Side-chain substitutions in a minibinder against a NifU-like protein

The site on this NifU-like protein from Mycoplasmatota mixes hydrophobic side chains with polar and charged ones, spread over helices and an N-terminal loop. A binder must cover the former without stripping water from the latter and leaving them unpartnered. Here a helical minibinder of 66 residues was mutated one position at a time, and each mutant was compared with the parent sequence, meaning the best design up to that point. All structures and effects on binding were computed, and none was measured.

Target sequence: MNYSNALIRRQIIIDYYQNPKNFIKEPISDPNYKVIKTKSDSCADQFDLYLLIKDDLLVDLKFSGSGCIISQTTFDFLSKYLINKKLDEVKKLLSAYLEFIFKDVKNPLLAEEFDIFSSVHMQSNRIICATINAKALNEYLTKE

Starting binder sequence: NRRRFLRNMSIKLRRAVRERGGRLSEEDGVALFQEMLRGLKRQGIPMAVVEALKIFRKMVDDIEAQ

Co-folded model of the target and the binder:
């Protein structure tokens, strides 16, 4: 049974949307958090990313805002795998994730569960949603 | 009650695999997983759907390897 099965994928996405882990309702005001503001060419997707970095380690990652179900669920799913990783590893995971979304290229760095998003590359509007937050984080970490 | 539910689910899966010649089709796997999700909800056992799927696949893989 595959994570990419249409019924299974839908159930997992809905479950993440209804029970978010790192998507938060209220902004973080703690000054130790770095804040990244994301904007889409679409007016519907606006997010703030909250990063806590200590000794080259991504100790915490949260985000707030509004957007489509795909933009919220993909980043919430991804954030589980980024927290408590060294920034070099976070950048490698982000690069692998972005290549997977754009081209459906599998990578051993990505857990099998990422296959729930294997069909996104076929729909250009879903690619935008699935990458807005990951791109913003990757760009920030690459400039630091 | 989580452990008891999973043991009962394993017994059901072992029977289902045996009845089908030792391996579940994708379609049969999906149907049995949906039954597992309904059972978890009915008994009020909290479990993320992705976690349930990981557990389900592990049980089936172990059974089919026997």
């Amino acid at each position: 049974m595959n994570y990419s099965n249409a019924l299974i994928r839908r159930q997992i996405i809905i479950d993440y949307y209804q029970n978010p882990k790192n998507f938060i309702k209220e902004p973080i005001s703690d000054p130790n958090y770095k804040v990244i503001k994301t904007k889409s060419d679409s007016c519907a997707d606006q997010f703030d990313l909250y990063l806590l970095i200590k000794d080259d380690l991504l100790v915490d990652l949260k985000f707030s805002g509004s957007g489509c179900i795909i933009s919220q669920t993909t980043f919430d799913f991804l954030s589980k795998y980024l927290i408590n990783k060294k920034l070099d590893e976070v950048k490698k995971l982000l690069s692998a994730y972005l290549e997977f979304i754009f081209k459906d290229v599998k990578n051993p760095l990505l857990a099998e569960e990422f296959d729930i998003f294997s069909s996104v590359h076929m729909q250009s509007n879903r690619i935008i949603c699935a990458t807005i937050n990951a791109k913003a984080l990757n760009e920030y970490l690459t400039k630091e | 009650n989580r452990r008891r539910f999973l043991r009962n689910m394993s017994i059901k899966l072992r029977r289902a695999v045996r009845e089908r010649g030792g391996r579940l089709s994708e379609e049969d796997g999906v149907a049995l997983f949906q039954e597992m999700l309904r059972g978890l909800k009915r008994q009020g056992i909290p479990m993320a759907v992705v976690e349930a799927l990981k557990i389900f696949r592990k049980m089936v893989d172990d059974i089919e390897a026997q």

The first mutation, L53F, replaced a leucine in binder helix 3 that lay against target Met1 and Tyr3. Predicted affinity increased, and the mutant became the parent sequence. Phe53 kept those partners and also reached target Asn2 and Ile8, suggesting that the larger ring filled the space better. Elsewhere, binder Val30 gained target Leu7, while binder Phe33 left Met1 and binder Glu26 lost its hydrogen bonds to the target backbone.

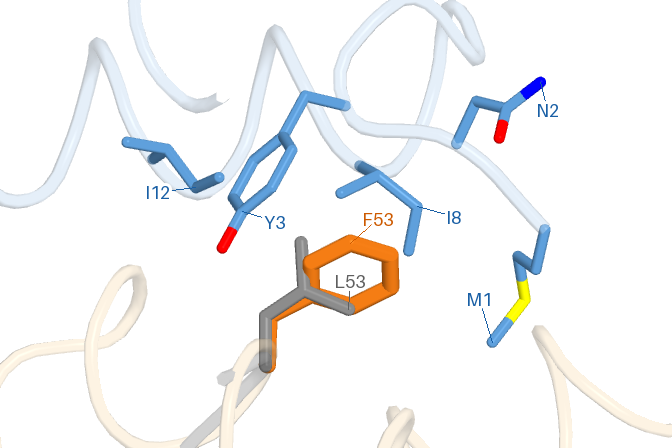
L53F beside target Met1, Asn2, Tyr3, Ile8 and Ile12, with the old side chain in gray, the new one in orange and target residues in blue. Here and below, any dashes link polar atoms that lie close in one sampled model; the text follows the consensus of the predictions, so the two can differ.

V50I altered a helix 3 valine that touched target Ile12 and Glu113. The modelled interaction gained strength over the parent sequence, and the mutation was carried forward. Ile50 added target Tyr3, probably because its extra carbon extended the reach of a similarly branched side chain.

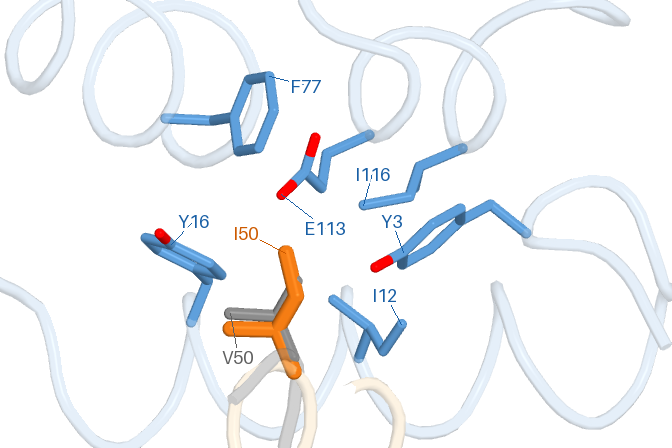
V50I with target Tyr3, Ile12, Tyr16, Phe77, Glu113 and Ile116.

The neighboring binder residue, Val49, rested on target Gln11, Ile12 and Asp15, and its backbone hydrogen-bonded to Asp15. By the model's reckoning, the V49E mutant was a far weaker binder and was discarded. It could not be placed reliably on the target, so its contacts are unknown. A carboxylate here would plausibly be repelled by Asp15 and poorly solvated against Ile12.

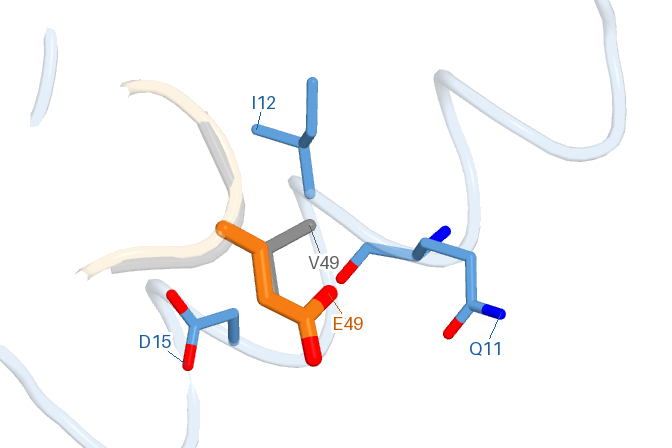
V49E with target Gln11, Ile12 and Asp15.

I50P removed the isoleucine that spanned target Tyr3, Ile12 and Glu113. Computed affinity fell sharply, and Ile50 stayed. The proline touched target Ile12, Asp15 and Tyr16 instead, and binder Phe53 lost target Asn2. Proline has little reach and no backbone NH, and may have shifted the start of helix 3.

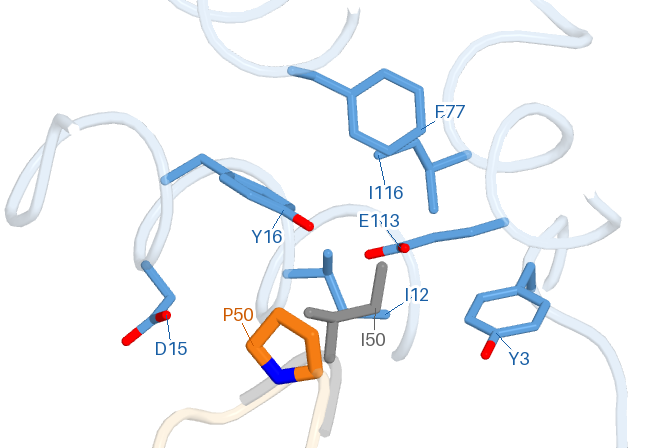
I50P with target Tyr3, Ile12, Asp15, Tyr16, Phe77, Glu113 and Ile116.

In binder helix 2, F33W enlarged a ring that sat on target Ile8. The predicted interaction roughly kept the strength of the parent sequence, which was retained. Trp33 added contact with target Met1 and a hydrogen bond to Gln11, while target Leu7 passed from binder Val30 to Gln34. The extra contacts brought no evident benefit.

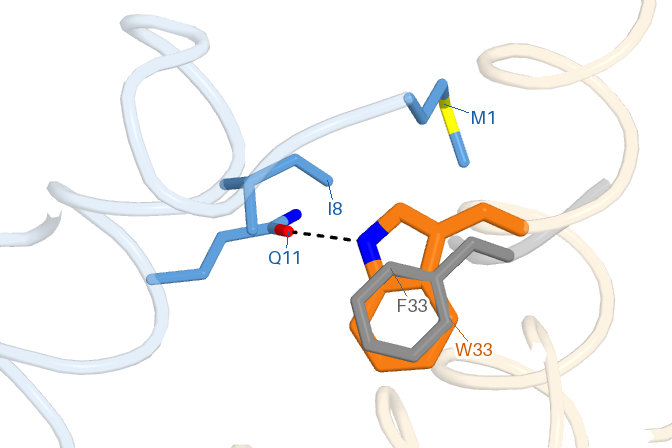
F33W with target Met1, Ile8 and Gln11.

I11R changed a residue of binder helix 1 that had no persistent contact with the target. The model judged the mutant about as good a binder as the parent sequence, and it was not adopted. Arg11 also stayed clear of the target, which probably explains the indifference.

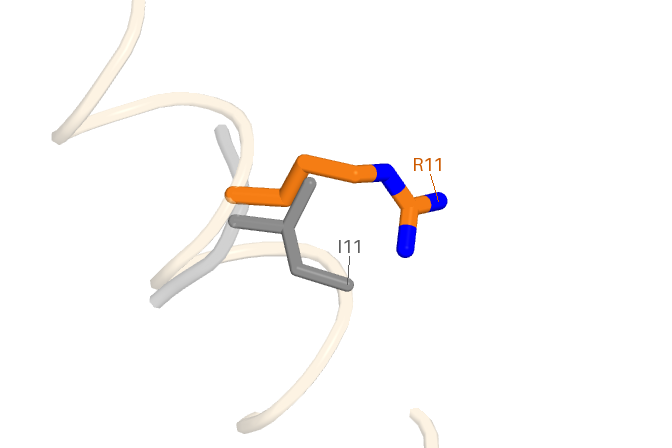
I11R, with no target residue near enough to be drawn.

E26I replaced a helix 2 glutamate that lay against target Met1 and hydrogen-bonded to target Asn5. Predicted affinity dropped steeply, and the mutation was rejected. Ile26 only grazed those residues. Its hydrocarbon side chain cannot form a hydrogen bond, which likely left Asn5 without a partner.

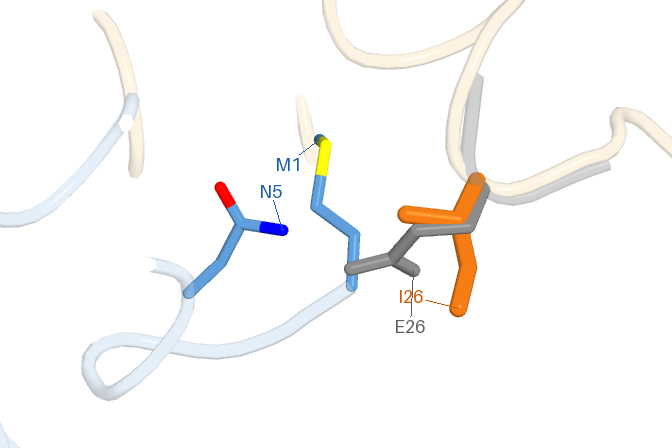
E26I with target Met1 and Asn5.

K54T shortened a helix 3 lysine that formed a salt bridge with target Glu113. The modelled interaction stayed about as strong, so the parent sequence stood. Thr54 hydrogen-bonded to target Tyr3, binder Gln34 bonded to target Gln11, binder Ile50 traded Tyr3 for Phe77, and binder Val30 left Leu7. The salt bridge thus appeared replaceable.

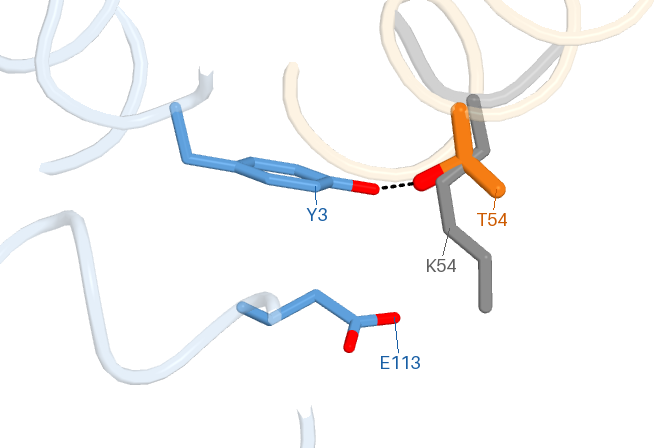
K54T with target Tyr3 and Glu113.

F53Y added a hydroxyl to the binder ring that contacted target Met1, Asn2, Tyr3 and Ile8. The model rated this mutant a weaker binder, and Phe53 was kept. Tyr53 preserved the ring's contacts and hydrogen-bonded to the Asn2 backbone, and binder Gln34 bonded to target Gln11. However, binder Val30 lost Met1 and Leu7, and binder Ile50 lost Tyr3. Accommodating the hydroxyl may have cost more in nearby packing than the new bonds returned.

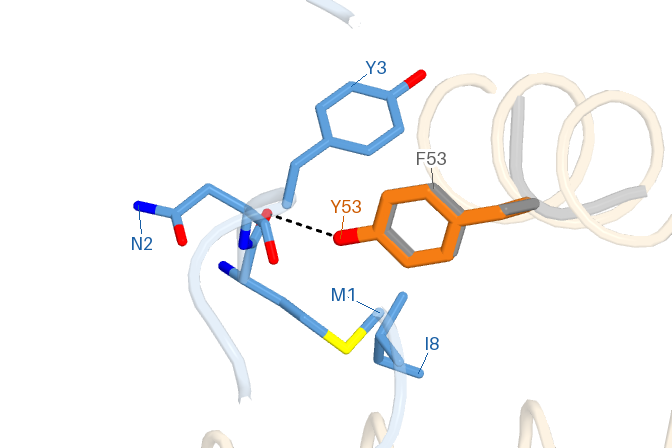
F53Y with target Met1, Asn2, Tyr3 and Ile8.

Q34M exchanged a helix 2 glutamine that, in the parent sequence, only brushed target Leu7 and Gln11. Computed affinity rose, and this mutant became the new parent. Met34 settled against both residues, presumably because a flexible nonpolar chain suited the leucine and the aliphatic part of Gln11 better than an amide did. The gain came even though binder Lys54 now lay near the like charge of target Lys80.

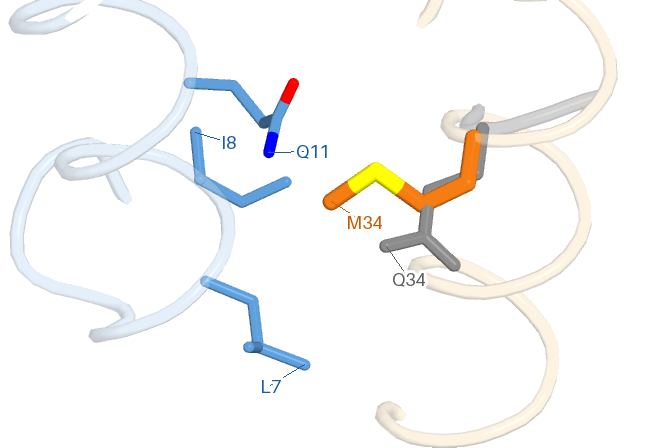
Q34M with target Leu7, Ile8 and Gln11.

E26R reversed the charge of the binder residue that hydrogen-bonded to target Asn5. The predicted interaction lost strength against the parent sequence, and Glu26 remained. Arg26 found no lasting contact. As with isoleucine, the bond to Asn5 disappeared, suggesting that this position needed an acceptor of suitable length.

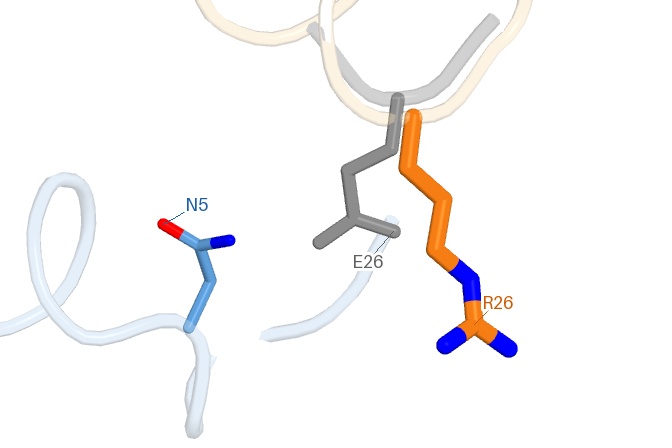
E26R with target Asn5.

I50Y put an aromatic ring in place of the isoleucine touching target Tyr3, Ile12 and Glu113. By the model's reckoning the mutant bound far more weakly, and it was set aside. Tyr50 lay on target Ile12 and Tyr16, away from Tyr3 and Glu113, while binder Lys54 no longer packed against Glu113 or approached Lys80. The ring was probably too large for the space that valine and isoleucine had occupied.

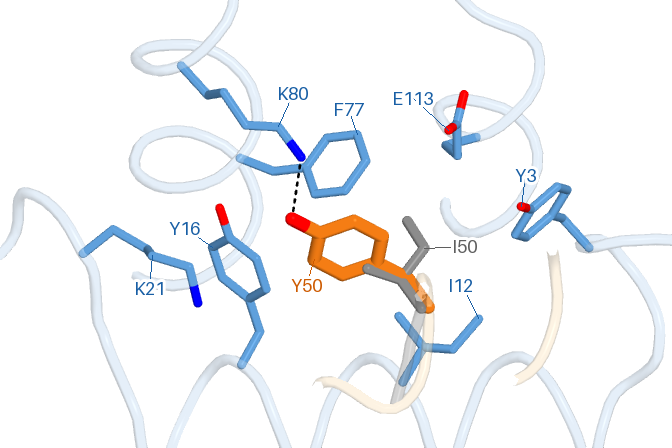
I50Y with target Tyr3, Ile12, Tyr16, Lys21, Phe77, Lys80 and Glu113.

R57H replaced a helix 3 arginine that hydrogen-bonded to the backbone of target Met1 and formed a salt bridge with target Glu112. Predicted affinity decreased greatly, and Arg57 was retained. His57 kept the backbone bond but not the salt bridge, and binder Lys54 moved away from target Lys80. Shorter and mostly neutral, histidine was presumably unable to serve both of the arginine's partners.

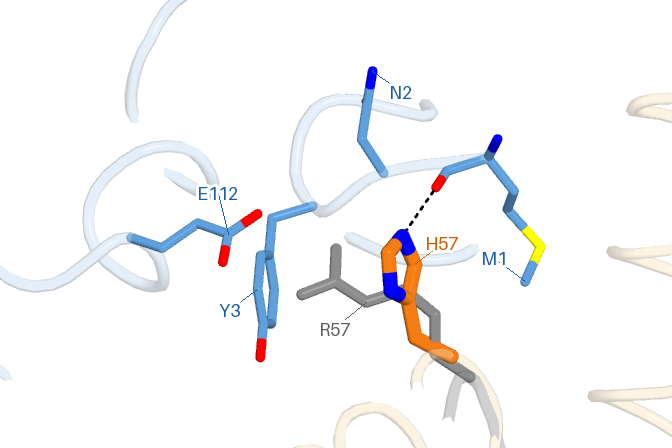
R57H with target Met1, Asn2, Tyr3 and Glu112.

M59I altered a helix 3 methionine with no regular target contact. The modelled interaction essentially matched that of the parent sequence, which went unchanged. Ile59 likewise made no steady contact, consistent with a position outside the interface.

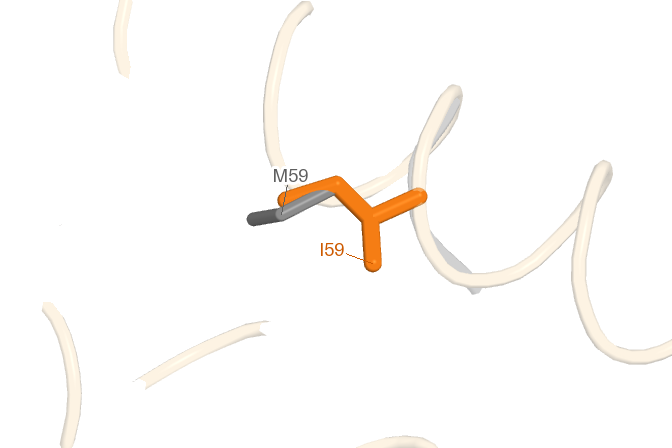
M59I, with no target residue within drawing range.

K54R exchanged the binder lysine that packed and paired with target Glu113 while lying close to target Lys80. The model found the mutant about as good a binder, and it was not carried forward. Arg54 only skimmed target Tyr3. Losing an attraction and a repulsion together may have left little net change.

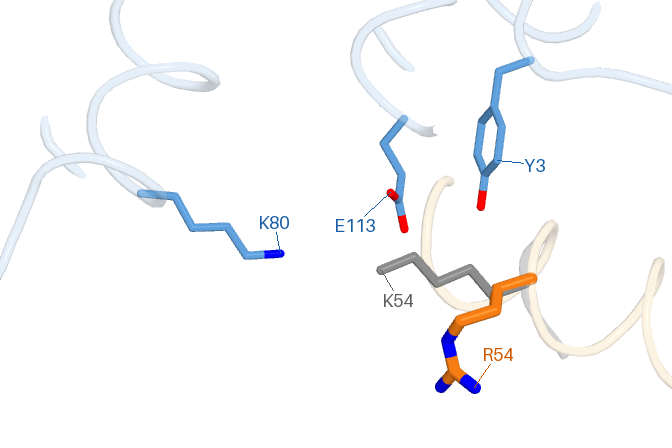
K54R with target Tyr3, Lys80 and Glu113.

G29E introduced a side chain at a helix 2 glycine that lightly touched target Met1. Computed affinity declined sharply, and the glycine stayed. Glu29 made no stable contact, binder Val30 lost target Met1 and Ile8, and the salt bridge from binder Arg57 to target Glu112 broke. A bulky, charged group here may have crowded the target's N terminus out of position.

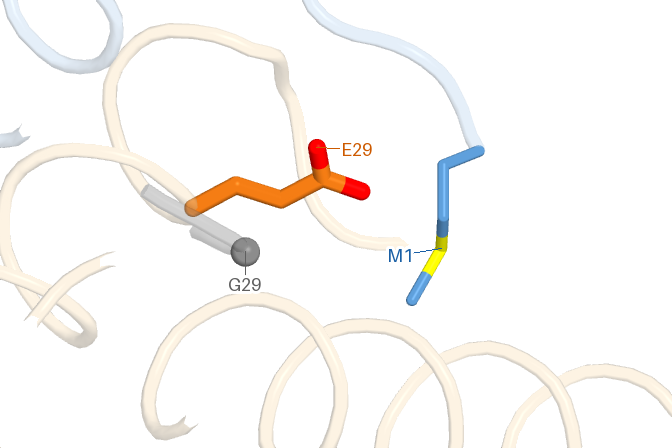
G29E with target Met1.

F33L reduced the binder side chain resting on target Ile8. The predicted interaction kept about the same strength, and Phe33 was left in place. Leu33 touched Ile8 and target Met1, while binder Val30 lost Met1. Together with the tryptophan result, this suggested a hydrophobic position tolerant of different sizes.

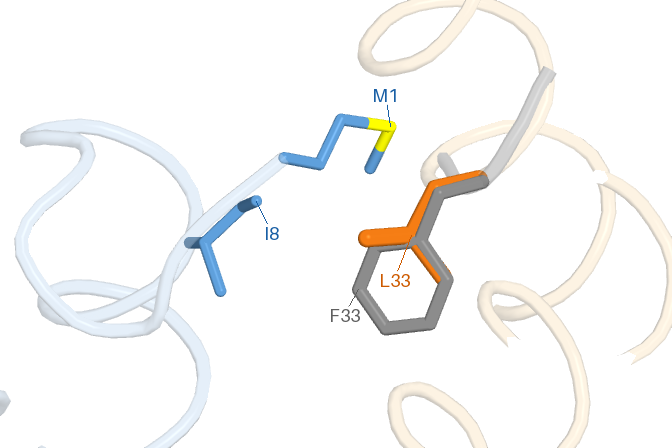
F33L with target Met1 and Ile8.

K54L substituted a hydrocarbon for the binder lysine paired with target Glu113 and near target Lys80. The model ranked the mutant a weaker binder, and it was dropped. Leu54 packed against target Tyr3. Because threonine and arginine had also given up the salt bridge without penalty, the likelier cause was a wholly nonpolar group in charged surroundings.

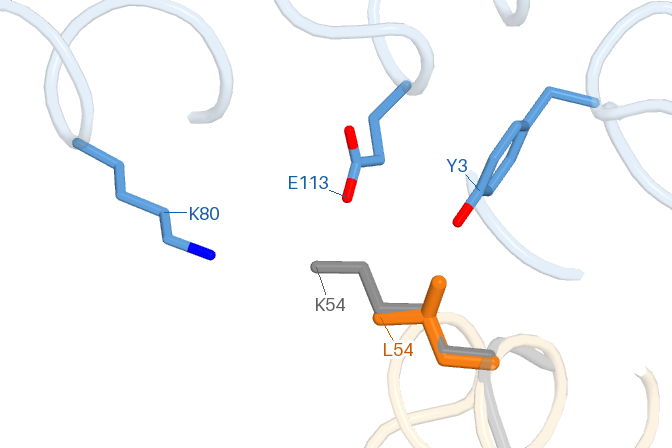
K54L with target Tyr3, Lys80 and Glu113.

A48R lengthened an alanine in the binder loop before helix 3, which made only glancing contact with target Asp15. Predicted affinity held, and the parent sequence was kept. Arg48 formed a salt bridge with Asp15 and a hydrogen bond to the backbone of target Asn19, and binder Met34 gained target Ile8. At this edge of the interface, competition from water may have offset the new polar bonds.

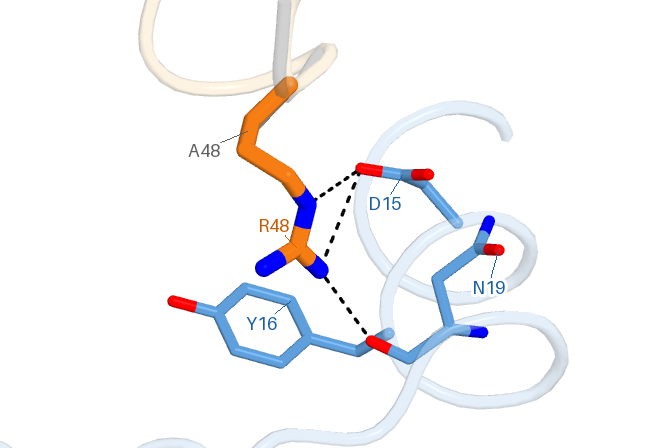
A48R with target Asp15, Tyr16 and Asn19.

The best design overall was L53F+V50I+Q34M. It was predicted to bind far better than the starting design, and its interface was modelled with confidence.

Final binder sequence: NRRRFLRNMSIKLRRAVRERGGRLSEEDGVALFMEMLRGLKRQGIPMAVIEAFKIFRKMVDDIEAQ

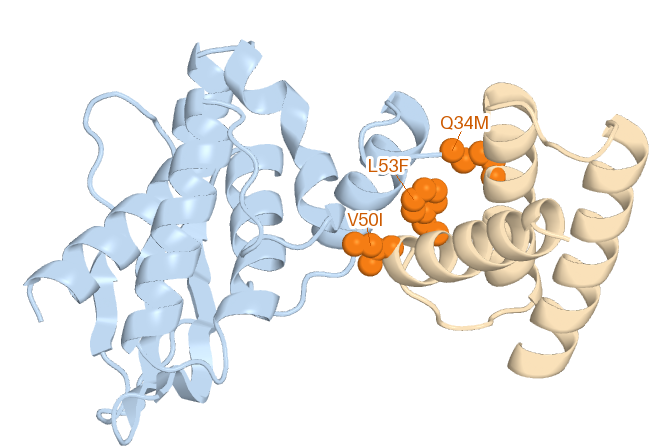
The whole final complex, with the target in pale blue, the binder in pale orange and side chains that differ from the start as orange spheres.

For this target, the predictions favored close nonpolar packing from binder helices 2 and 3: Phe53 against target Met1, Asn2, Tyr3 and Ile8, Ile50 against Tyr3, Ile12 and Glu113, Met34 against Leu7 and Gln11, and Val49 against Gln11, Ile12 and Asp15. Binder Val30, Leu37 and Phe56 completed this surface but were not varied, and position 33 accepted leucine, phenylalanine or tryptophan. The polar contacts that appeared most important were from binder Glu26 to target Asn5 and from binder Arg57 to target Glu112. Position 54 tolerated polar or basic side chains, and the changes tried at 11, 48 and 59 made little difference. The predictions disfavored glutamate at 49 or in place of Gly29, proline or tyrosine at 50, a ring hydroxyl at 53, leucine at 54, histidine at 57, and isoleucine or arginine at 26. Overall, they rewarded modest improvements in hydrophobic fit more than additional hydrogen bonds or salt bridges.